# Design review of an antibody Fv against a Rhodobacterales putative endonuclease

The target was a putative endonuclease from Rhodobacterales, possibly a single domain of the full protein.

Target sequence: MSTEILPPALDARRQTGRASYEDGVAAEDGVARHYEGLGARVVARRWRGPGGEIDLVCVQGVDIVFVEVKKAETHDEAAMRLSGTQLARICASAEAWLADHDSGLACARVDLALVDGAGRIAVIENVSLV

Starting Fv: VH: EVQLVESGGGLVKPGGSLRLSCAASGFTFSDYSMHWVRQTPEKRLEWVATINSDGSSTYFPDSVKGRFTISRDNAKNSLYLQMNSLRAEDTAVYYCARSGNDDPDDESYVLAVWGQGTTVTVSS VL: DIVMTQTPLSLSVTPGQPASISCKSSQRLPGSYHLVGLNWYLQKPGQSPQLLIYYVERLYSGVPDRFSGSGSGTDFTLKISRVEAEDVGVYYCMQSENHRITFGGGTKVEIK

This is the structural model for those sequences.
């Protein structure tokens, strides 16, 4: 008697979700290294605020840099994944971070870090600037 | 190569119905919001319909709301536009377009990829 | 819905000369954020529209750098520093807000 019968095919959705999670973590790690190479210190990752998660919080000199990371095959596709609604949520969480961790003396900005399919990083600084 | 190919256009009488299809290839179709945009004989571009990546939300301008429905079959990489109660002003080239993002909370779009279009003529 | 008004309706340009196209929205486009959803498209004769510029000023990959975009609030501009024969066609601005999309009426660019 053969017992080679495997269970039904693995849930493709479950496998896809796990692969997407690992790709996101790798992109965030690359961006963290990028900011550290510029002399910044990463002080938080995936910090949960009232507007949702902030991917990275960095200190660079007197600046606190809140970083949203977007990955796609190209930098254009990655940039297109940020919405004004999502940016507003990130800004709400950044304000909460500052209220909890800053005495009112730091300068703050929100950056968008774009990671392409080859892992190349481009940054749009100060995306919250009016 | 990312491609969108529309089909199903033709001549139809006022009050009639027509179903358009868009076949997608070269990307993960289920990750993206999809859109229909039409171009009138006067060369005006008019947005017609939007469907989010899993089909749970749809959006329409007032000019077609209640007459048109948008649907997708993610297993077949296909987008559809069902057009009912057609009027002469619905005469246009109909394009399918892919959004640049896959965020279900996104309320603004960049239409980065367009098909070749299919012609719909509504005429007595 | 937000009305997008383009001027001029048409341009006739000597090759190598600059061109400028205005797009004005009926209300301030959403967001105090850098990534305003104002985009520019070119439709060449016999072709589908193609993306040129997104988020006001960001040049799409493969688009020549003689194209540039600028603006804020209600006033947006597409510039071509040196018009070439391949730039002939109709230019459209587009905005989206709250899942609703509107296009400008188009600007036809042709060579003298």

The site ran from the helix bearing D76, E77, A79, M80 and R81, through the L82–S83 loop, into a second helix spanning G84 to C91. It also took in strand residues L112 and I124 and the tail from V127 to V130. Antibody residues, numbered sequentially along each chain, are marked heavy-chain or light-chain, and unmarked residues are the target's. All structures and effects on binding were computed, not measured.

1. Heavy-chain D103L and D105W replaced two CDR-H3 aspartates in the starting Fv. The first had only grazed R81, S83, Q86 and R89, while the second formed a salt bridge with R89. The design was predicted to bind far more weakly, and the starting Fv remained the current lead. No reliable binding pose emerged. Trading acids for bulky hydrophobic groups near two target arginines probably removed useful charge pairing.

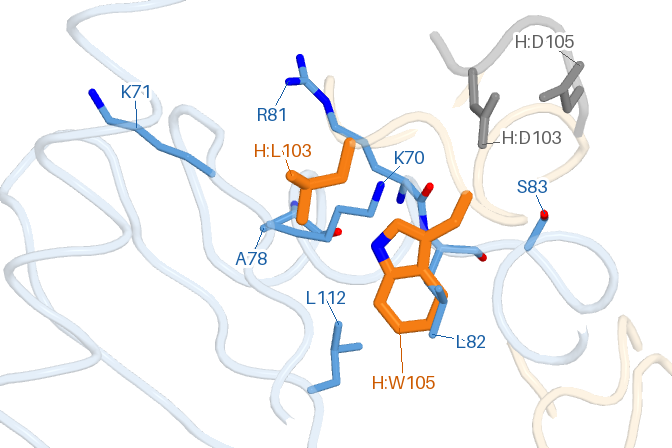
Heavy-chain D103L and D105W are laid onto the earlier pose near R81, L82 and S83, with old side chains gray, new ones orange and target residues blue. Throughout, dashed lines are the polar contacts of just the one model drawn; only those that persist from model to model count as bonds in the text.

2. Light-chain L35V shortened a CDR-L1 leucine that rested on L82, and light-chain L59F enlarged a CDR-L2 leucine at the fringe of D76. Predicted affinity was lower, and neither mutation was kept. The valine touched L82, S83, G84 and L87, while the phenylalanine stayed peripheral. Heavy-chain D106 gained a hydrogen bond to S83, but light-chain Y55 lost one to the A79 backbone. These contacts did not clearly explain the decline.

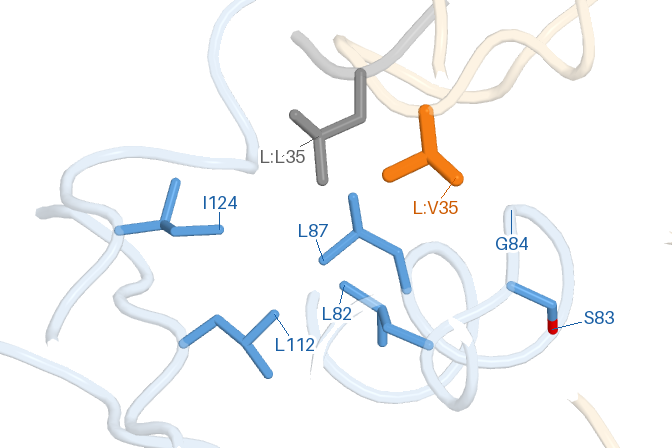
Light-chain L35V is shown with L82, S83, G84 and L87.

3. Heavy-chain Y32W altered a CDR-H1 tyrosine that skimmed E77 and R81, and heavy-chain A112D altered a CDR-H3 alanine lying against M80. The pair came out ahead in the prediction and became the current lead. The tryptophan packed against E77, while the aspartate kept the M80 contact but put a negative charge near E77. Heavy-chain N101 stopped packing against R81. The larger ring may have outweighed the repulsion, though neither mutation was tested alone.

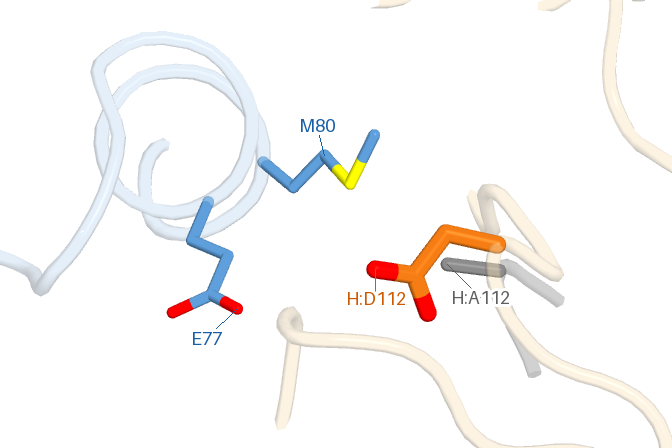
Heavy-chain A112D is shown with E77 and M80.

4. Light-chain H34A removed a CDR-L1 ring that lay against I124 and V127, and light-chain N98E changed a CDR-L3 residue with no lasting target contact. Predicted affinity was about the same, so the current lead stood. The alanine touched V127 and L129 and made backbone-to-backbone hydrogen bonds with them, while the glutamate stayed unengaged. Main-chain pairing with the tail may have compensated for the missing ring.

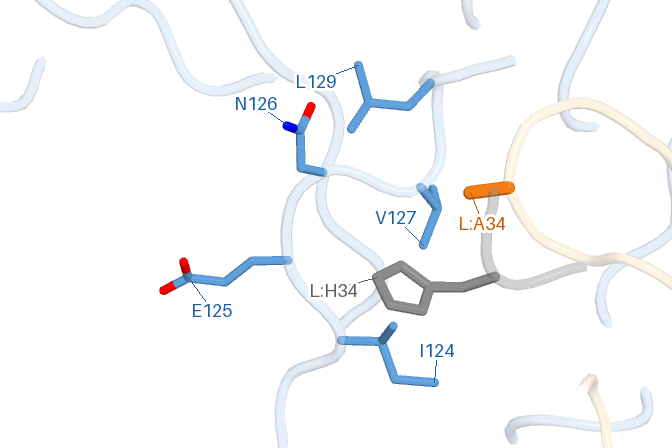
Light-chain H34A is shown with I124, V127 and L129.

5. Light-chain S32M lengthened a CDR-L1 serine that sat against S128. The calculation neither favored nor disfavored it, and the serine was retained. The methionine lay against A88 instead, apparently exchanging one contact for another of similar worth.

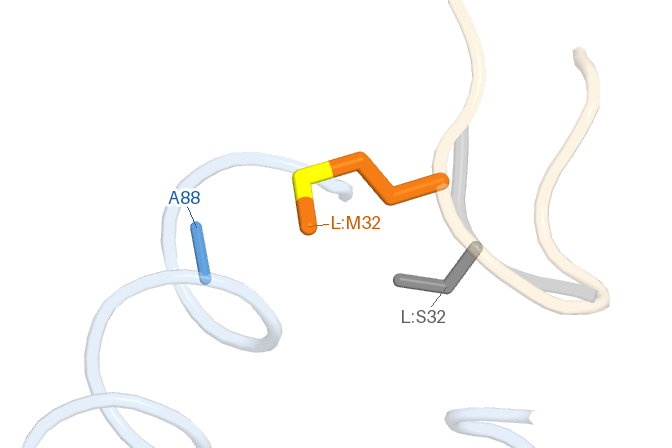
Light-chain S32M is shown near A88, with the old binder laid onto the new pose.

6. Heavy-chain D106N neutralized a CDR-H3 aspartate that touched S83 and hydrogen-bonded to it and to the G84 backbone. Light-chain Y60S removed a CDR-L2 ring that covered D76 and M80. This design was predicted to bind worse and was set aside. The asparagine bonded to T85 instead, and the serine hardly reached D76. The displaced hydrogen bonds, the lost packing or both could have been responsible.

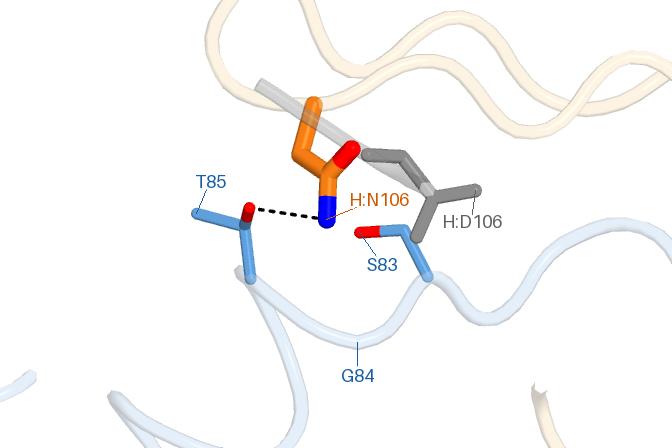
Heavy-chain D106N is shown with S83, G84 and T85.

7. Light-chain L59R and Y60L changed neighbors in CDR-L2, where the leucine had only brushed D76 and the tyrosine had covered D76 and M80. The design was predicted to bind more tightly, and both mutations joined the current lead. The arginine remained marginal, and the new leucine packed against D76 alone. A positive charge near this acidic stretch may have helped at a distance, but direct contacts did not account for the gain.

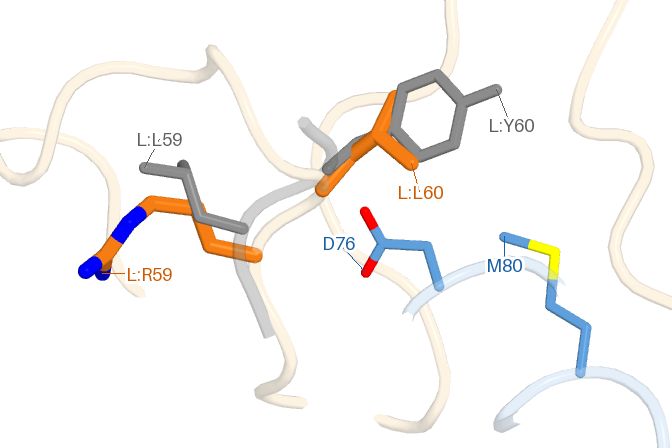
Light-chain L59R and Y60L are shown with D76 and M80.

8. Light-chain R58L replaced a CDR-L2 arginine resting on I124, and light-chain L60H replaced the leucine against D76. The calculation strongly disfavored the pair, and both were dropped. Each new side chain kept the same partner, but the pose moved. Light-chain Y33 reached L87 and C91, light-chain H34 bonded to the L129 backbone, and light-chain S32 lost its bond to the V127 backbone. Losing a positive charge may have mattered, although the contacts left the size of the drop unexplained.

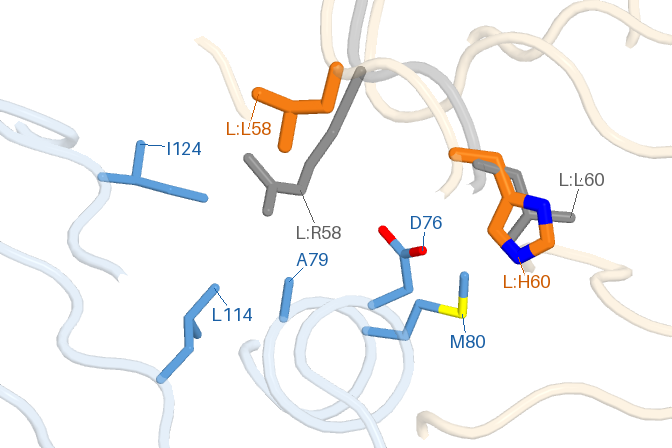
Light-chain R58L and L60H are shown with D76, A79, M80 and I124.

9. Heavy-chain V110A trimmed a CDR-H3 valine that pressed on M80, and light-chain L60D put an acid in place of the leucine against D76. Predicted affinity was far lower, leaving the current lead unchanged. The Fv could not be placed on the target with confidence. Thinner packing around M80 and repulsion from D76 were both plausible causes.

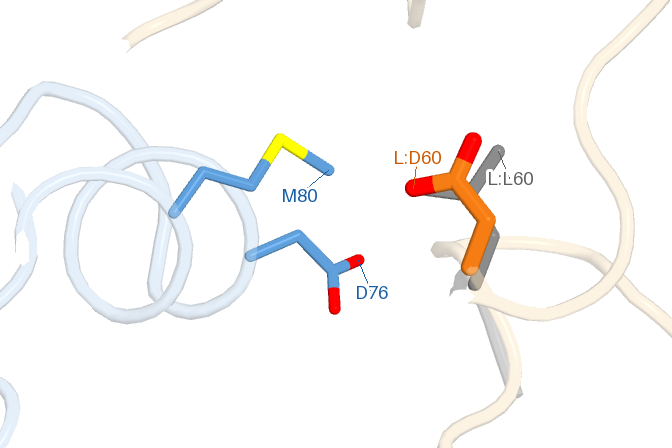
Light-chain L60D is laid onto the earlier pose beside D76 and M80.

10. Heavy-chain G100P replaced a CDR-H3 glycine that made only glancing contact with M80 and R81. This single mutation was predicted to bind better and was carried into the current lead. The proline packed against M80, and the pose shifted. Light-chain Y33 reached V130, light-chain L35 reached S83, and light-chain H34 bonded to the L129 backbone. In exchange, light-chain S32 and Y55 lost their bonds to the V127 and L82 backbones, respectively, and light-chain R58 eased away from I124. Proline probably helped by adding nonpolar surface at M80 and stiffening the loop.

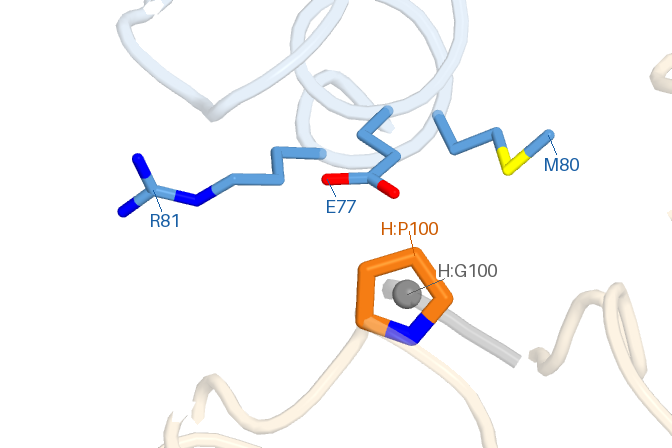
Heavy-chain G100P is shown with E77, M80 and R81.

11. Heavy-chain R98N replaced the CDR-H3 arginine salt-bridged to E77. Light-chain Y54M replaced a framework tyrosine that hydrogen-bonded to D76 and lay across D76, A79 and M80. The design came out far behind in the prediction and was not kept. The asparagine made no stable contact, and the methionine preserved the packing without the hydrogen bond. In the altered pose, light-chain Y55 gained bonds to the A79 and L82 backbones, while light-chain H34 lost its bond to L129. Losing polar partners for D76 and E77 was the likely cost, though the two mutations could not be separated.

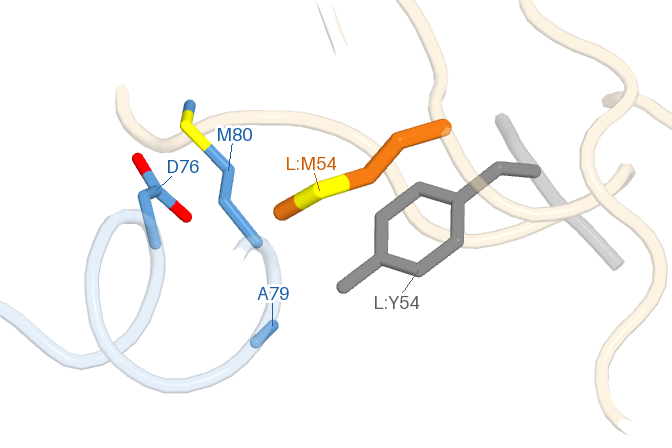
Light-chain Y54M is shown with D76, A79 and M80.

12. Heavy-chain N101F changed a CDR-H3 residue that by now had no persistent contact, and light-chain L35T changed the leucine lying across L82, S83, G84 and L87. The pair was predicted to bind more weakly, so the current lead held. The phenylalanine found no partner, and the threonine kept the leucine's neighbors. As the pose moved, light-chain H34 traded its L129 backbone bond for packing against V127, and light-chain R58 regained I124. A shorter, beta-branched side chain may have fitted the L82–L87 surface less well.

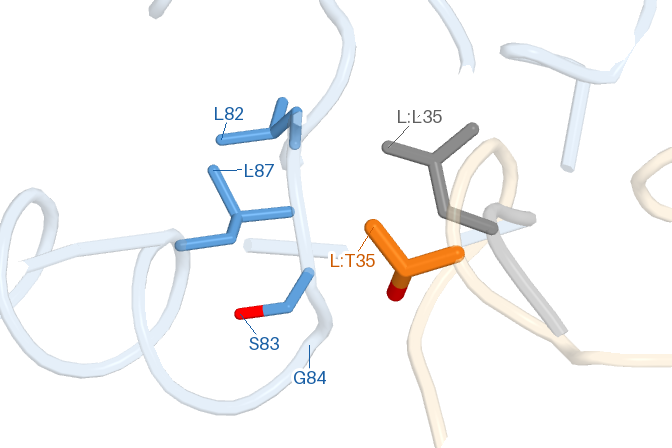
Light-chain L35T is shown with L82, S83, G84 and L87, with the old binder laid onto the new pose.

13. Heavy-chain N101L and light-chain L35N changed the same unengaged asparagine and the same leucine on the L82–L87 surface. The design came out about level in the prediction and was not adopted. In a shifted pose, the new leucine touched R81 and S83, and light-chain S32 met L87. The new asparagine bonded to the L82 backbone, paired its own backbone with that of G84, and touched L87. These hydrogen bonds, or the added heavy-chain packing, may have offset the lost hydrophobic contact.

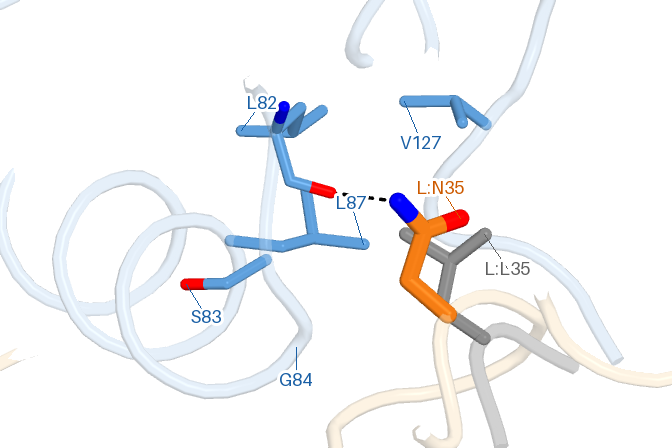
Light-chain L35N is shown with L82, S83, G84 and L87.

14. Light-chain L35P again replaced the leucine on the L82–L87 surface, and light-chain R58L replaced an arginine now only loosely touching A79, L112, I124 and V127. The calculation disfavored this design, and neither mutation was retained. The proline packed against only L82 and S83, and the new leucine scarcely met I124. The pose shifted, costing light-chain Y33 its V130 contact and light-chain H34 its L129 backbone bond. Proline may have reshaped CDR-L1, although light-chain R58L had also featured in an earlier predicted loss.

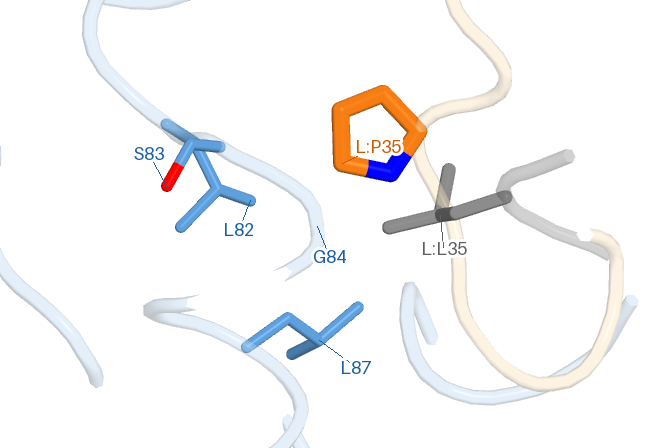
Light-chain L35P is shown with L82, S83, G84 and L87.

15. Heavy-chain N101Y enlarged the unengaged CDR-H3 asparagine, and light-chain Y33N removed a CDR-L1 ring that contacted L87, C91, S128 and V130. Predicted affinity was essentially unchanged, and the current lead stayed. The new tyrosine only grazed R81, and the new asparagine only grazed V130. The light-chain ring may have contributed less than its contacts suggested, unless the other mutation masked its loss.

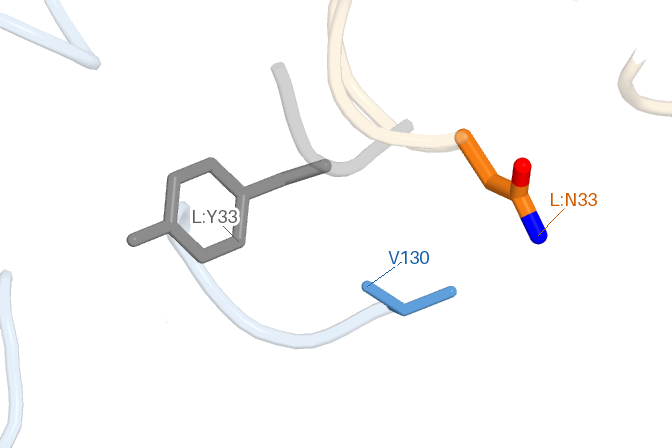
Light-chain Y33N is shown near V130, with the old binder laid onto the new pose.

The best overall was design 10, which carried heavy-chain Y32W, G100P and A112D with light-chain L59R and Y60L. It was predicted to bind far better than the starting Fv, and its interface was modelled with confidence.

Final Fv: VH: EVQLVESGGGLVKPGGSLRLSCAASGFTFSDWSMHWVRQTPEKRLEWVATINSDGSSTYFPDSVKGRFTISRDNAKNSLYLQMNSLRAEDTAVYYCARSPNDDPDDESYVLDVWGQGTTVTVSS VL: DIVMTQTPLSLSVTPGQPASISCKSSQRLPGSYHLVGLNWYLQKPGQSPQLLIYYVERRLSGVPDRFSGSGSGTDFTLKISRVEAEDVGVYYCMQSENHRITFGGGTKVEIK

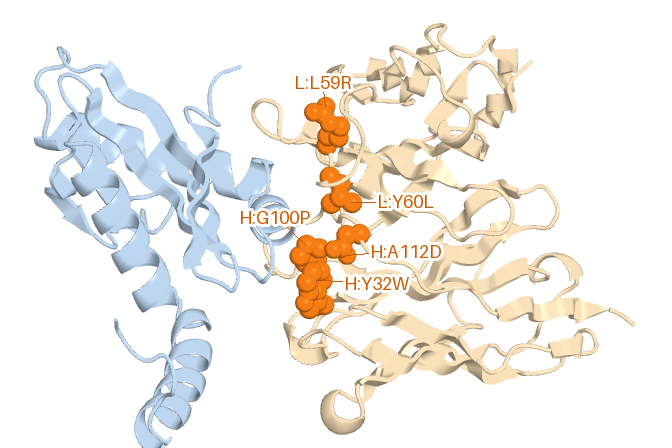
The whole final complex is shown with the target pale blue, the binder pale orange and the side chains that differ from the start as orange spheres.

The predictions favored a binder that surrounded M80 with nonpolar surface and gave the nearby acids polar partners. Heavy-chain P100 and V110 and light-chain Y54 and Y55 enclosed M80, and the proline was the only gain traced to a single mutation. Heavy-chain R98 paired with E77, and light-chain Y54 and S61 hydrogen-bonded to D76. A large aromatic at heavy-chain 32 and leucine at light-chain 60 were favored together with their companion mutations, so heavy-chain D112 was no evidence that E77 welcomed a nearby acid.

Farther along the site, the favored design kept CDR-H3 acidic, with heavy-chain D103 paired with R89 and heavy-chain D106 bonded to S83. Leucine suited light-chain 35, and a hydrogen-bonding asparagine was tolerated there alongside heavy-chain N101L. Light-chain 32 to 34 and heavy-chain 101 appeared more permissive.

The changes to avoid, all inferred from paired mutations, were hydrophobic replacements for heavy-chain D103 and D105, neutralizing heavy-chain D106, trimming heavy-chain V110, and removing the polar partners of D76 and E77. The predictions also went against leucine at light-chain 58, serine, histidine or aspartate at light-chain 60, and valine, threonine or proline at light-chain 35.